Shaping a minibinder against a bacterial acyltransferase

The target is a bacterial acyltransferase, or possibly one domain of it. The site spans short strands and adjoining loops, mixing charged and hydrophobic side chains, and the binder is a helical protein of 90 residues. All structures and binding effects here come from computation rather than measurement.

Target sequence: MAILRIRIPLYKNTFDIHPSARLCYLPHIVFKGNIKIGKESYFNSGKISTGKNSRFIIGEWCAIGHNVNIHAITHEPDQATGPEDERPAREGDIIIGNHVWIGSNVIILPGLEIGDNSVIAANAVVNRDVPHNAIVGGIPSKLIRFKNPNNEKKD

Starting binder: SEKALFAELRKRLDAKIKEKGINFPFTDEVFNAFKKDIEAFLKGKLSSKELWQAYMDTLMKQAGGDQDKASDAGLIHTIQKKQLKELMNQ

The predicted pose of the binder on its target:
């Protein structure tokens, strides 16, 4: 698809995206803050939004599914809706560690850290930090369990 | 010195617990158990894997089977592993 051939290299030249990282299916990026994607990570599709005071950072070897929405910026929910340029922002960094697996249709809210080797089940709304080695899911996300250490890659 | 390491580690943990709004029964006894394991690790009597498993076991015991406290125990474990790595690299 011609738009992928143009937009993906443009994103890789604009952001701190490692050469081996993959933006597989035209993620929509609306940004004012920095975006960093580490070695061997991939992002299939979805939306990435950052404000001027927020960053989105993915470590190494992450697998991010389809229709994943990263909201490092949103609007303050305790304020009435109105003209877009007058709505107060709520923003915070989203930091995803290494070896993280994010299922399809996940929404990640502002100001969260997703620990190394964690799994976010499909369709989750992540509204709190995820511990390393945790499997979380649901709306809002809750701990399902921690990974079995006997099956984990040594670190 | 080890005293300086432990004081800084506890200070950084307390700040992160407050910053993140973690509501976990983190007591001096929990931290002292971790301190003993770090001391054993520094003496070569524990591997890194053994250190972090022992700490997870301590935290999960303190969580007492409560799923929300187990999640917060996991966060504390994540935070402390990062903080110790940062302090050892200074």
């Amino acid at each position: 698809m011609a738009i992928l051939r143009i937009r993906i290299p443009l994103y890789k030249n604009t952001f701190d995206i490692h050469p081996s990282a993959r933006l597989c299916y035209l993620p929509h990026i609306v940004f004012k803050g920095n975006i960093k994607i580490g070695k061997e990570s991939y992002f299939n599709s979805g939306k990435i939004s950052t404000g001027k005071n927020s960053r989105f950072i993915i470590g190494e070897w992450c697998a991010i599914g389809h229709n994943v929405n990263i909201h490092a910026i949103t609007h303050e929910p305790d304020q009435a809706t109105g003209p877009e340029d007058e709505r107060p922002a709520r923003e915070g960094d989203i930091i995803i560690g290494n070896h993280v697996w994010i299922g399809s249709n996940v929404i990640i809210l502002p100001g969260l850290e997703i620990g190394d080797n964690s799994v976010i089940a499909a369709n989750a709304v992540v509204n709190r930090d995820v511990p390393h080695n945790a499997i979380v899911g649901g709306i809002p996300s809750k701990l399902i369990r921690f990974k079995n250490p006997n099956n984990e890659k040594k670190d | 010195s080890e005293k300086a390491l432990f004081a800084e580690l506890r200070k950084r943990l307390d700040a992160k617990i407050k910053e993140k709004g973690i509501n976990f029964p983190f007591t001096d006894e929990v931290f002292n158990a971790f301190k003993k394991d770090i001391e054993a690790f520094l003496k070569g009597k524990l591997s890194s894997k053994e250190l972090w498993q022992a700490y997870m076991d301590t935290l999960m015991k303190q969580a007492g089977g409560d799923q929300d406290k187990a999640s917060d125990a996991g966060l504390i474990h994540t935070i402390q592993k990062k903080q110790l790595k940062e302090l050892m690299n200074q």

The starting design is our first baseline. Its helix 4 lies along the target loop from Arg128 to His132 and reaches strand residue Leu143. The binder's Met60, on helix 3, rests on target Phe146, while its Lys20, on helix 1, pairs with target Glu113 and Asp129.

For predicted binding, Gly74 to Ala in helix 4 is strongly detrimental. The glycine only grazes the target's Pro131 and Phe146, and the mutant has no reliable docked model. The helix probably sits too close here to take even a methyl group comfortably.

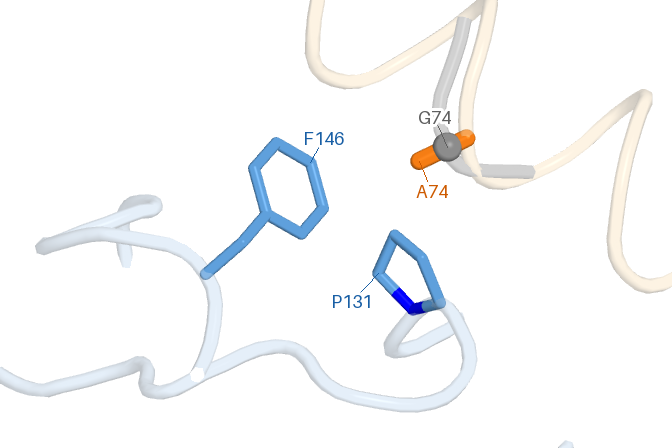
Gly74 to Ala near Pro131 and Phe146, with the old residue gray, the new one orange and target residues blue. The close-ups each come from a single predicted structure, whose polar contacts are dashed; only those that persist from model to model count as bonds in the text.

After Leu75 to Ala, the binder is expected to show a large loss in affinity. The leucine lies against the target's Asp129 and Pro131, and with alanine no convincing complex emerges. Shortening it presumably removes nonpolar surface that seats helix 4 on the loop.

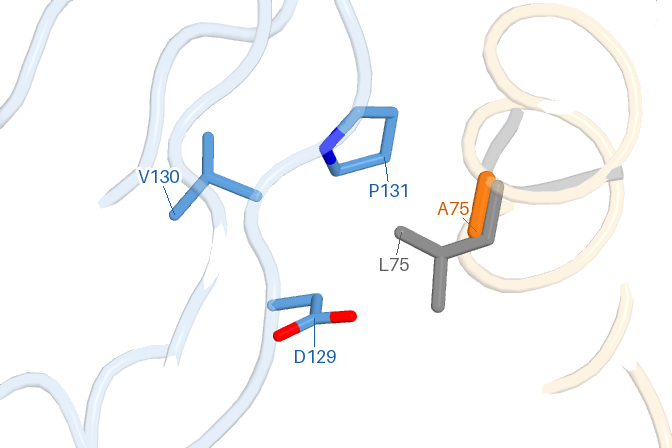
Leu75 to Ala, overlaid on the baseline pose, with target Asp129, Val130 and Pro131.

When Met56 to Phe is introduced into helix 3, predicted binding improves. The methionine has no consistent partner, whereas the new ring packs against target Phe146, plausibly adding a favorable aromatic contact. This mutant becomes the baseline.

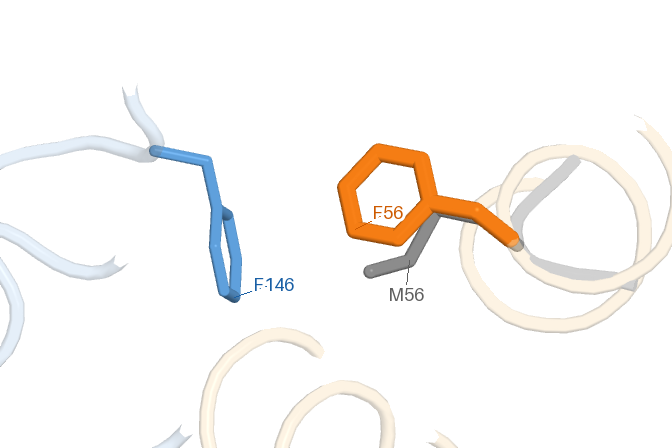
Met56 to Phe beside target Phe146.

Basically, Phe56 to Leu pushes computed binding far downward. Leucine still touches target Phe146, which suggests that ring shape matters beyond mere hydrophobic contact. Helix 4 also changes partners: Gln67 loses a backbone hydrogen bond to target Ile144 and Ser71 leaves Leu143, while Asp68 pairs with Lys142 and His77 packs on His132. Phe56 stays.

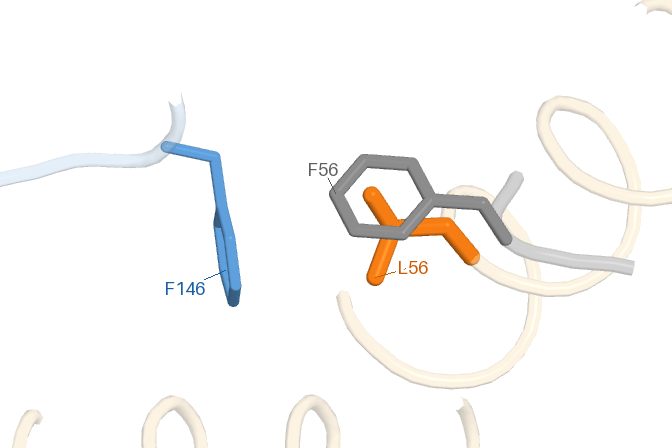
Phe56 to Leu beside target Phe146.

The predicted outcome of Ser71 to Tyr, in helix 4, is a gain in binding. Serine reaches only Leu143 on the target. Tyrosine spans Arg128, Asp129, Pro131, Lys142 and Leu143 and hydrogen bonds to the Asp129 backbone, so it seems to bridge loop and strand. The binder's Lys82 also picks up a salt bridge to Glu113. Tyr71 joins the baseline.

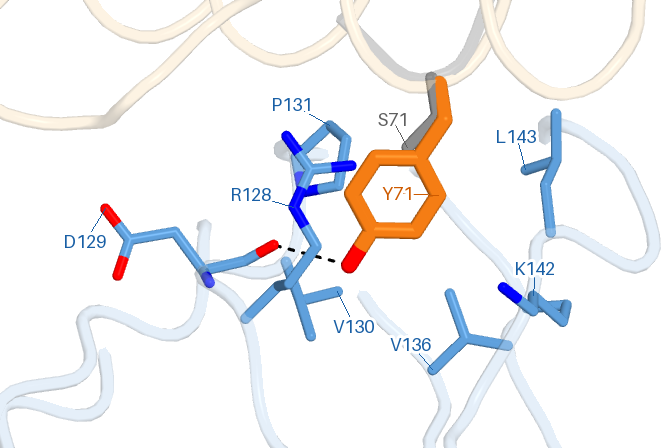
Ser71 to Tyr among target residues including Arg128, Asp129, Pro131, Lys142 and Leu143.

As a variant of the baseline, the mutant combining Phe56 to Ile, Gly74 to Trp and His77 to Thr is modelled as a much weaker binder. Ile56 lets go of target Phe146, as does Met60. Trp74 lies against Pro131, His132 and Phe146, and Thr77 touches His132 without the histidine's hydrogen bond. New polar contacts from binder Lys16, Lys20 and Thr78 do not compensate. The tryptophan may prop the helices off the surface, but no single substitution can be blamed.

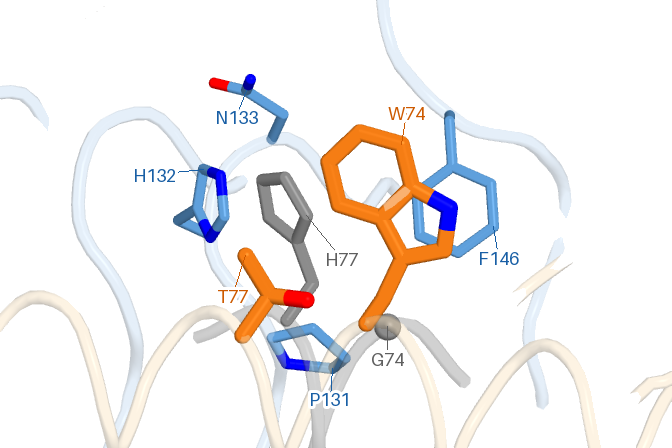
Gly74 to Trp and His77 to Thr near target Pro131, His132 and Phe146.

For binding to the target, Lys20 to Leu is predicted to be highly detrimental. The lysine both packs against target Asp129 and forms a salt bridge with it, while leucine hardly reaches it. Binder Gln67 and Leu75 also lose contacts, with Leu143 and Val130 respectively. Helix 1 appears to need a long, positive side chain here.

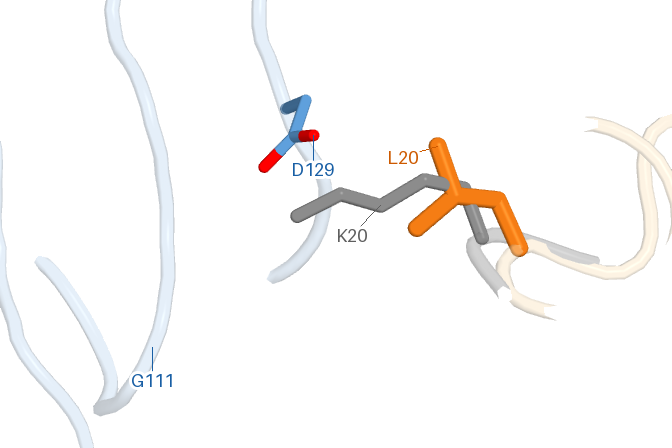
Lys20 to Leu with target Gly111 and Asp129.

After Ala70 to Ser, Lys81 to His and Gln83 to Asn, all in helix 4, the binder shows a computed gain in affinity. The contacts do not explain why. Position 70 still just brushes the target's Leu143 and Phe146, position 81 still packs on His132, and position 83 remains without a regular partner. All three enter the baseline, with the credit unassigned.

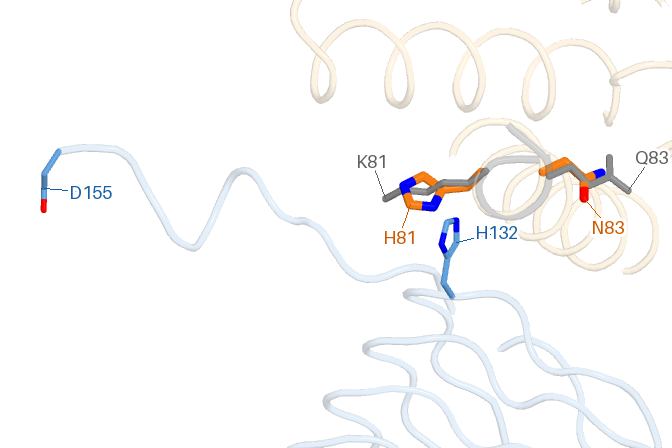
Lys81 to His and Gln83 to Asn with target His132 and Asp155.

When Thr78 to Asn is introduced into helix 4, predicted binding is weakened. Asparagine keeps the threonine's packing and backbone hydrogen bond with target His132, and adds contact with Pro131. However, the binder's His77 and His81 lose their interactions with His132, and Lys20 packs less on Asp129, though Gln67 gains a backbone bond to Ile144. Threonine may better preserve the arrangement around His132, and it stays.

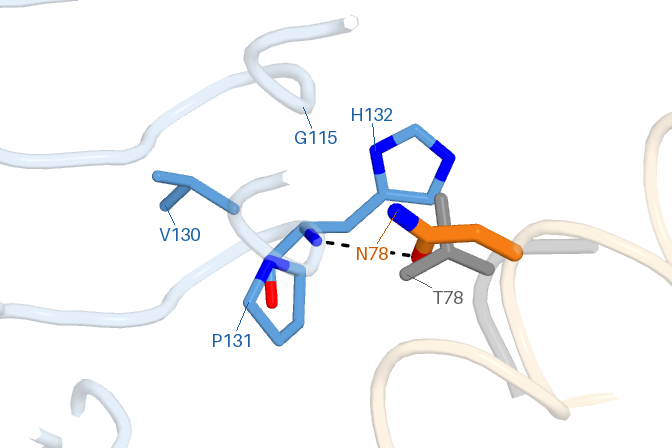
Thr78 to Asn with target Val130, Pro131 and His132.

Basically, Asp72 to Trp sends modelled binding sharply downward. This helix 4 aspartate forms a salt bridge with target Arg128, which the indole only skims. Bulk appears to be a poor replacement for the charge pair.

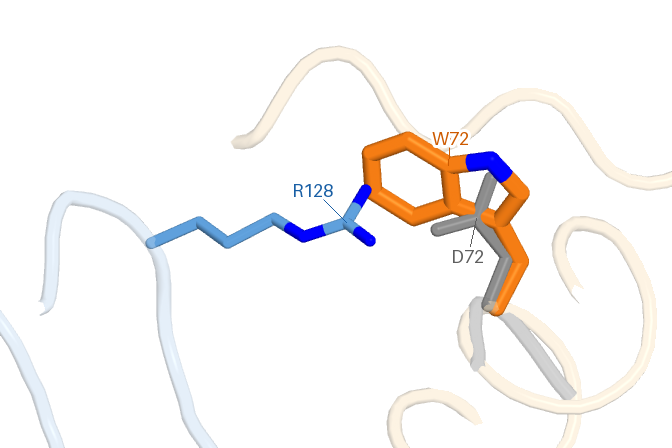
Asp72 to Trp opposite target Arg128.

The outcome of Lys49 to Tyr, Asp72 to Glu and Leu75 to Glu together is a large predicted loss of binding. On helix 3, Tyr49 reaches the target's Pro149 backbone and Glu152, where lysine had no lasting contact. Glu72 drops the salt bridge to Arg128. Glu75 takes it over, but gives up leucine's packing and puts a negative charge near target Asp129. Binder Lys20 and Tyr71 stop packing on that aspartate, and His77 loses its hydrogen bond. Repulsion is a plausible cause, although the three effects cannot be separated.

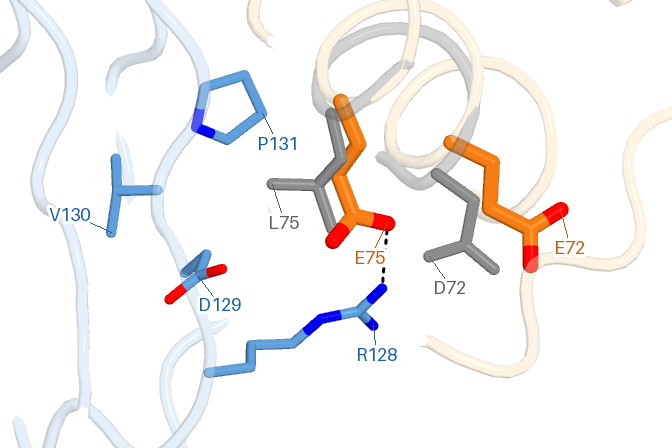
Leu75 to Glu and Asp72 to Glu along the target loop from Arg128 to Pro131.

As a variant of the baseline, Gln67 to Val is expected to be a far weaker binder, and it cannot be placed with confidence. This helix 4 glutamine only lightly touches target Leu143 and Ile144, though it hydrogen bonds to their backbone in some models. Valine cannot do that and is less suited to a helix, and either could contribute.

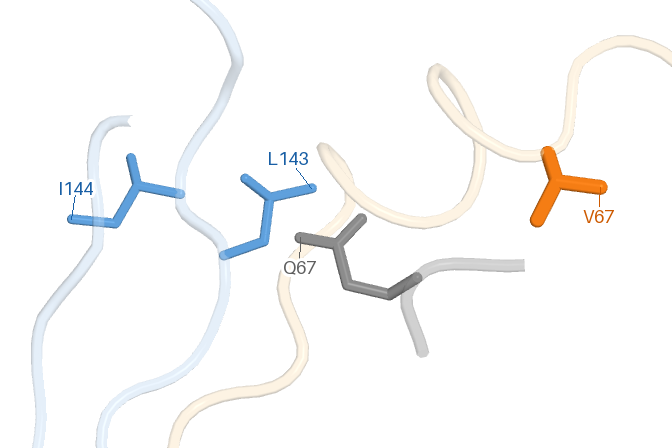
Gln67 to Val, overlaid on the baseline pose, with target Leu143 and Ile144.

For computed binding, Gly74 to Lys is severely detrimental. As with alanine, no dependable complex forms. That small and long side chains both fare badly supports the idea of a tight approach to the target's Pro131 and Phe146.

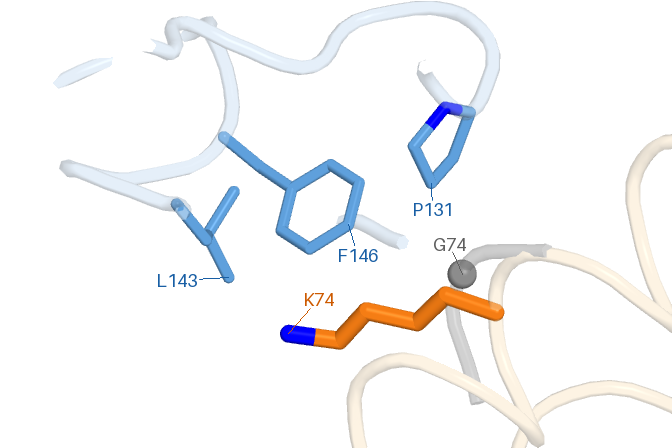
Gly74 to Lys near target Pro131, Leu143 and Phe146.

After Leu75 to Asn, the binder is predicted to lose much of its affinity, and its placement becomes uncertain. In the baseline, leucine covers target Asp129, Val130 and Pro131. Asparagine is similar in size but polar, so with the alanine result this suggests a need for both bulk and hydrophobicity.

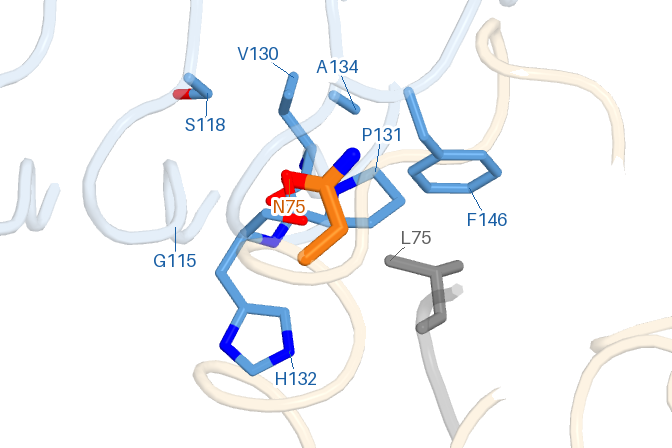
Leu75 to Asn, overlaid on the baseline pose, near target Val130, Pro131, His132 and Phe146.

When Lys16 to Arg is introduced into helix 1, predicted binding is left essentially unchanged. Arginine turns a glancing contact with target Glu113 into a salt bridge, but an exposed ion pair may barely repay the cost of shedding water. Lys16 stays.

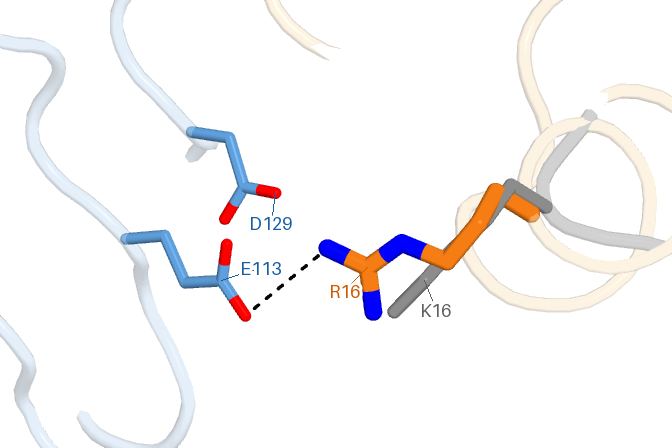
Lys16 to Arg with target Glu113 and Asp129.

The best design overall carries Met56 to Phe, Ala70 to Ser, Ser71 to Tyr, Lys81 to His and Gln83 to Asn. It is predicted to bind far better than the starting design, with a confidently modelled interface.

Final binder: SEKALFAELRKRLDAKIKEKGINFPFTDEVFNAFKKDIEAFLKGKLSSKELWQAYFDTLMKQAGGDQDKSYDAGLIHTIQHKNLKELMNQ

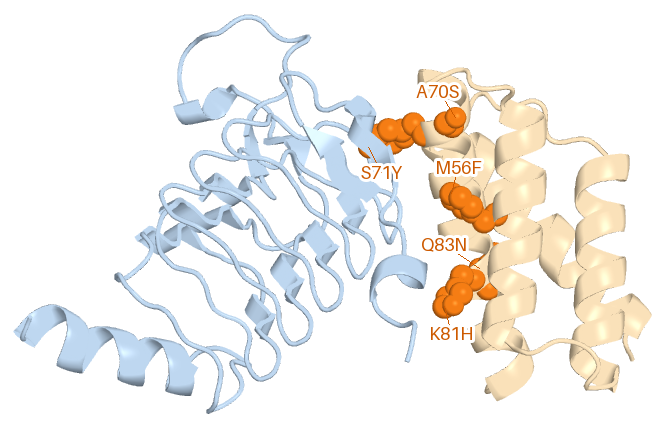
The final complex, with the target pale blue, the binder pale orange and side chains that differ from the start as orange spheres.

For this target, the predictions favor a binder with an aromatic ring at 56 joining Met60 against target Phe146, a tyrosine at 71 spanning loop and strand, and a leucine at 75 covering Asp129 to Pro131. They favor Lys20 opposite target Asp129 and Asp72 opposite Arg128, with the binder's His77, Thr78 and His81 gathered around His132. Gly74 and Gln67 are best kept despite their light contacts. The things to avoid are a side chain at 74, an aliphatic replacement at 56, a small or polar residue at 75, valine at 67, asparagine at 78, and trading either charge pair for hydrophobic bulk.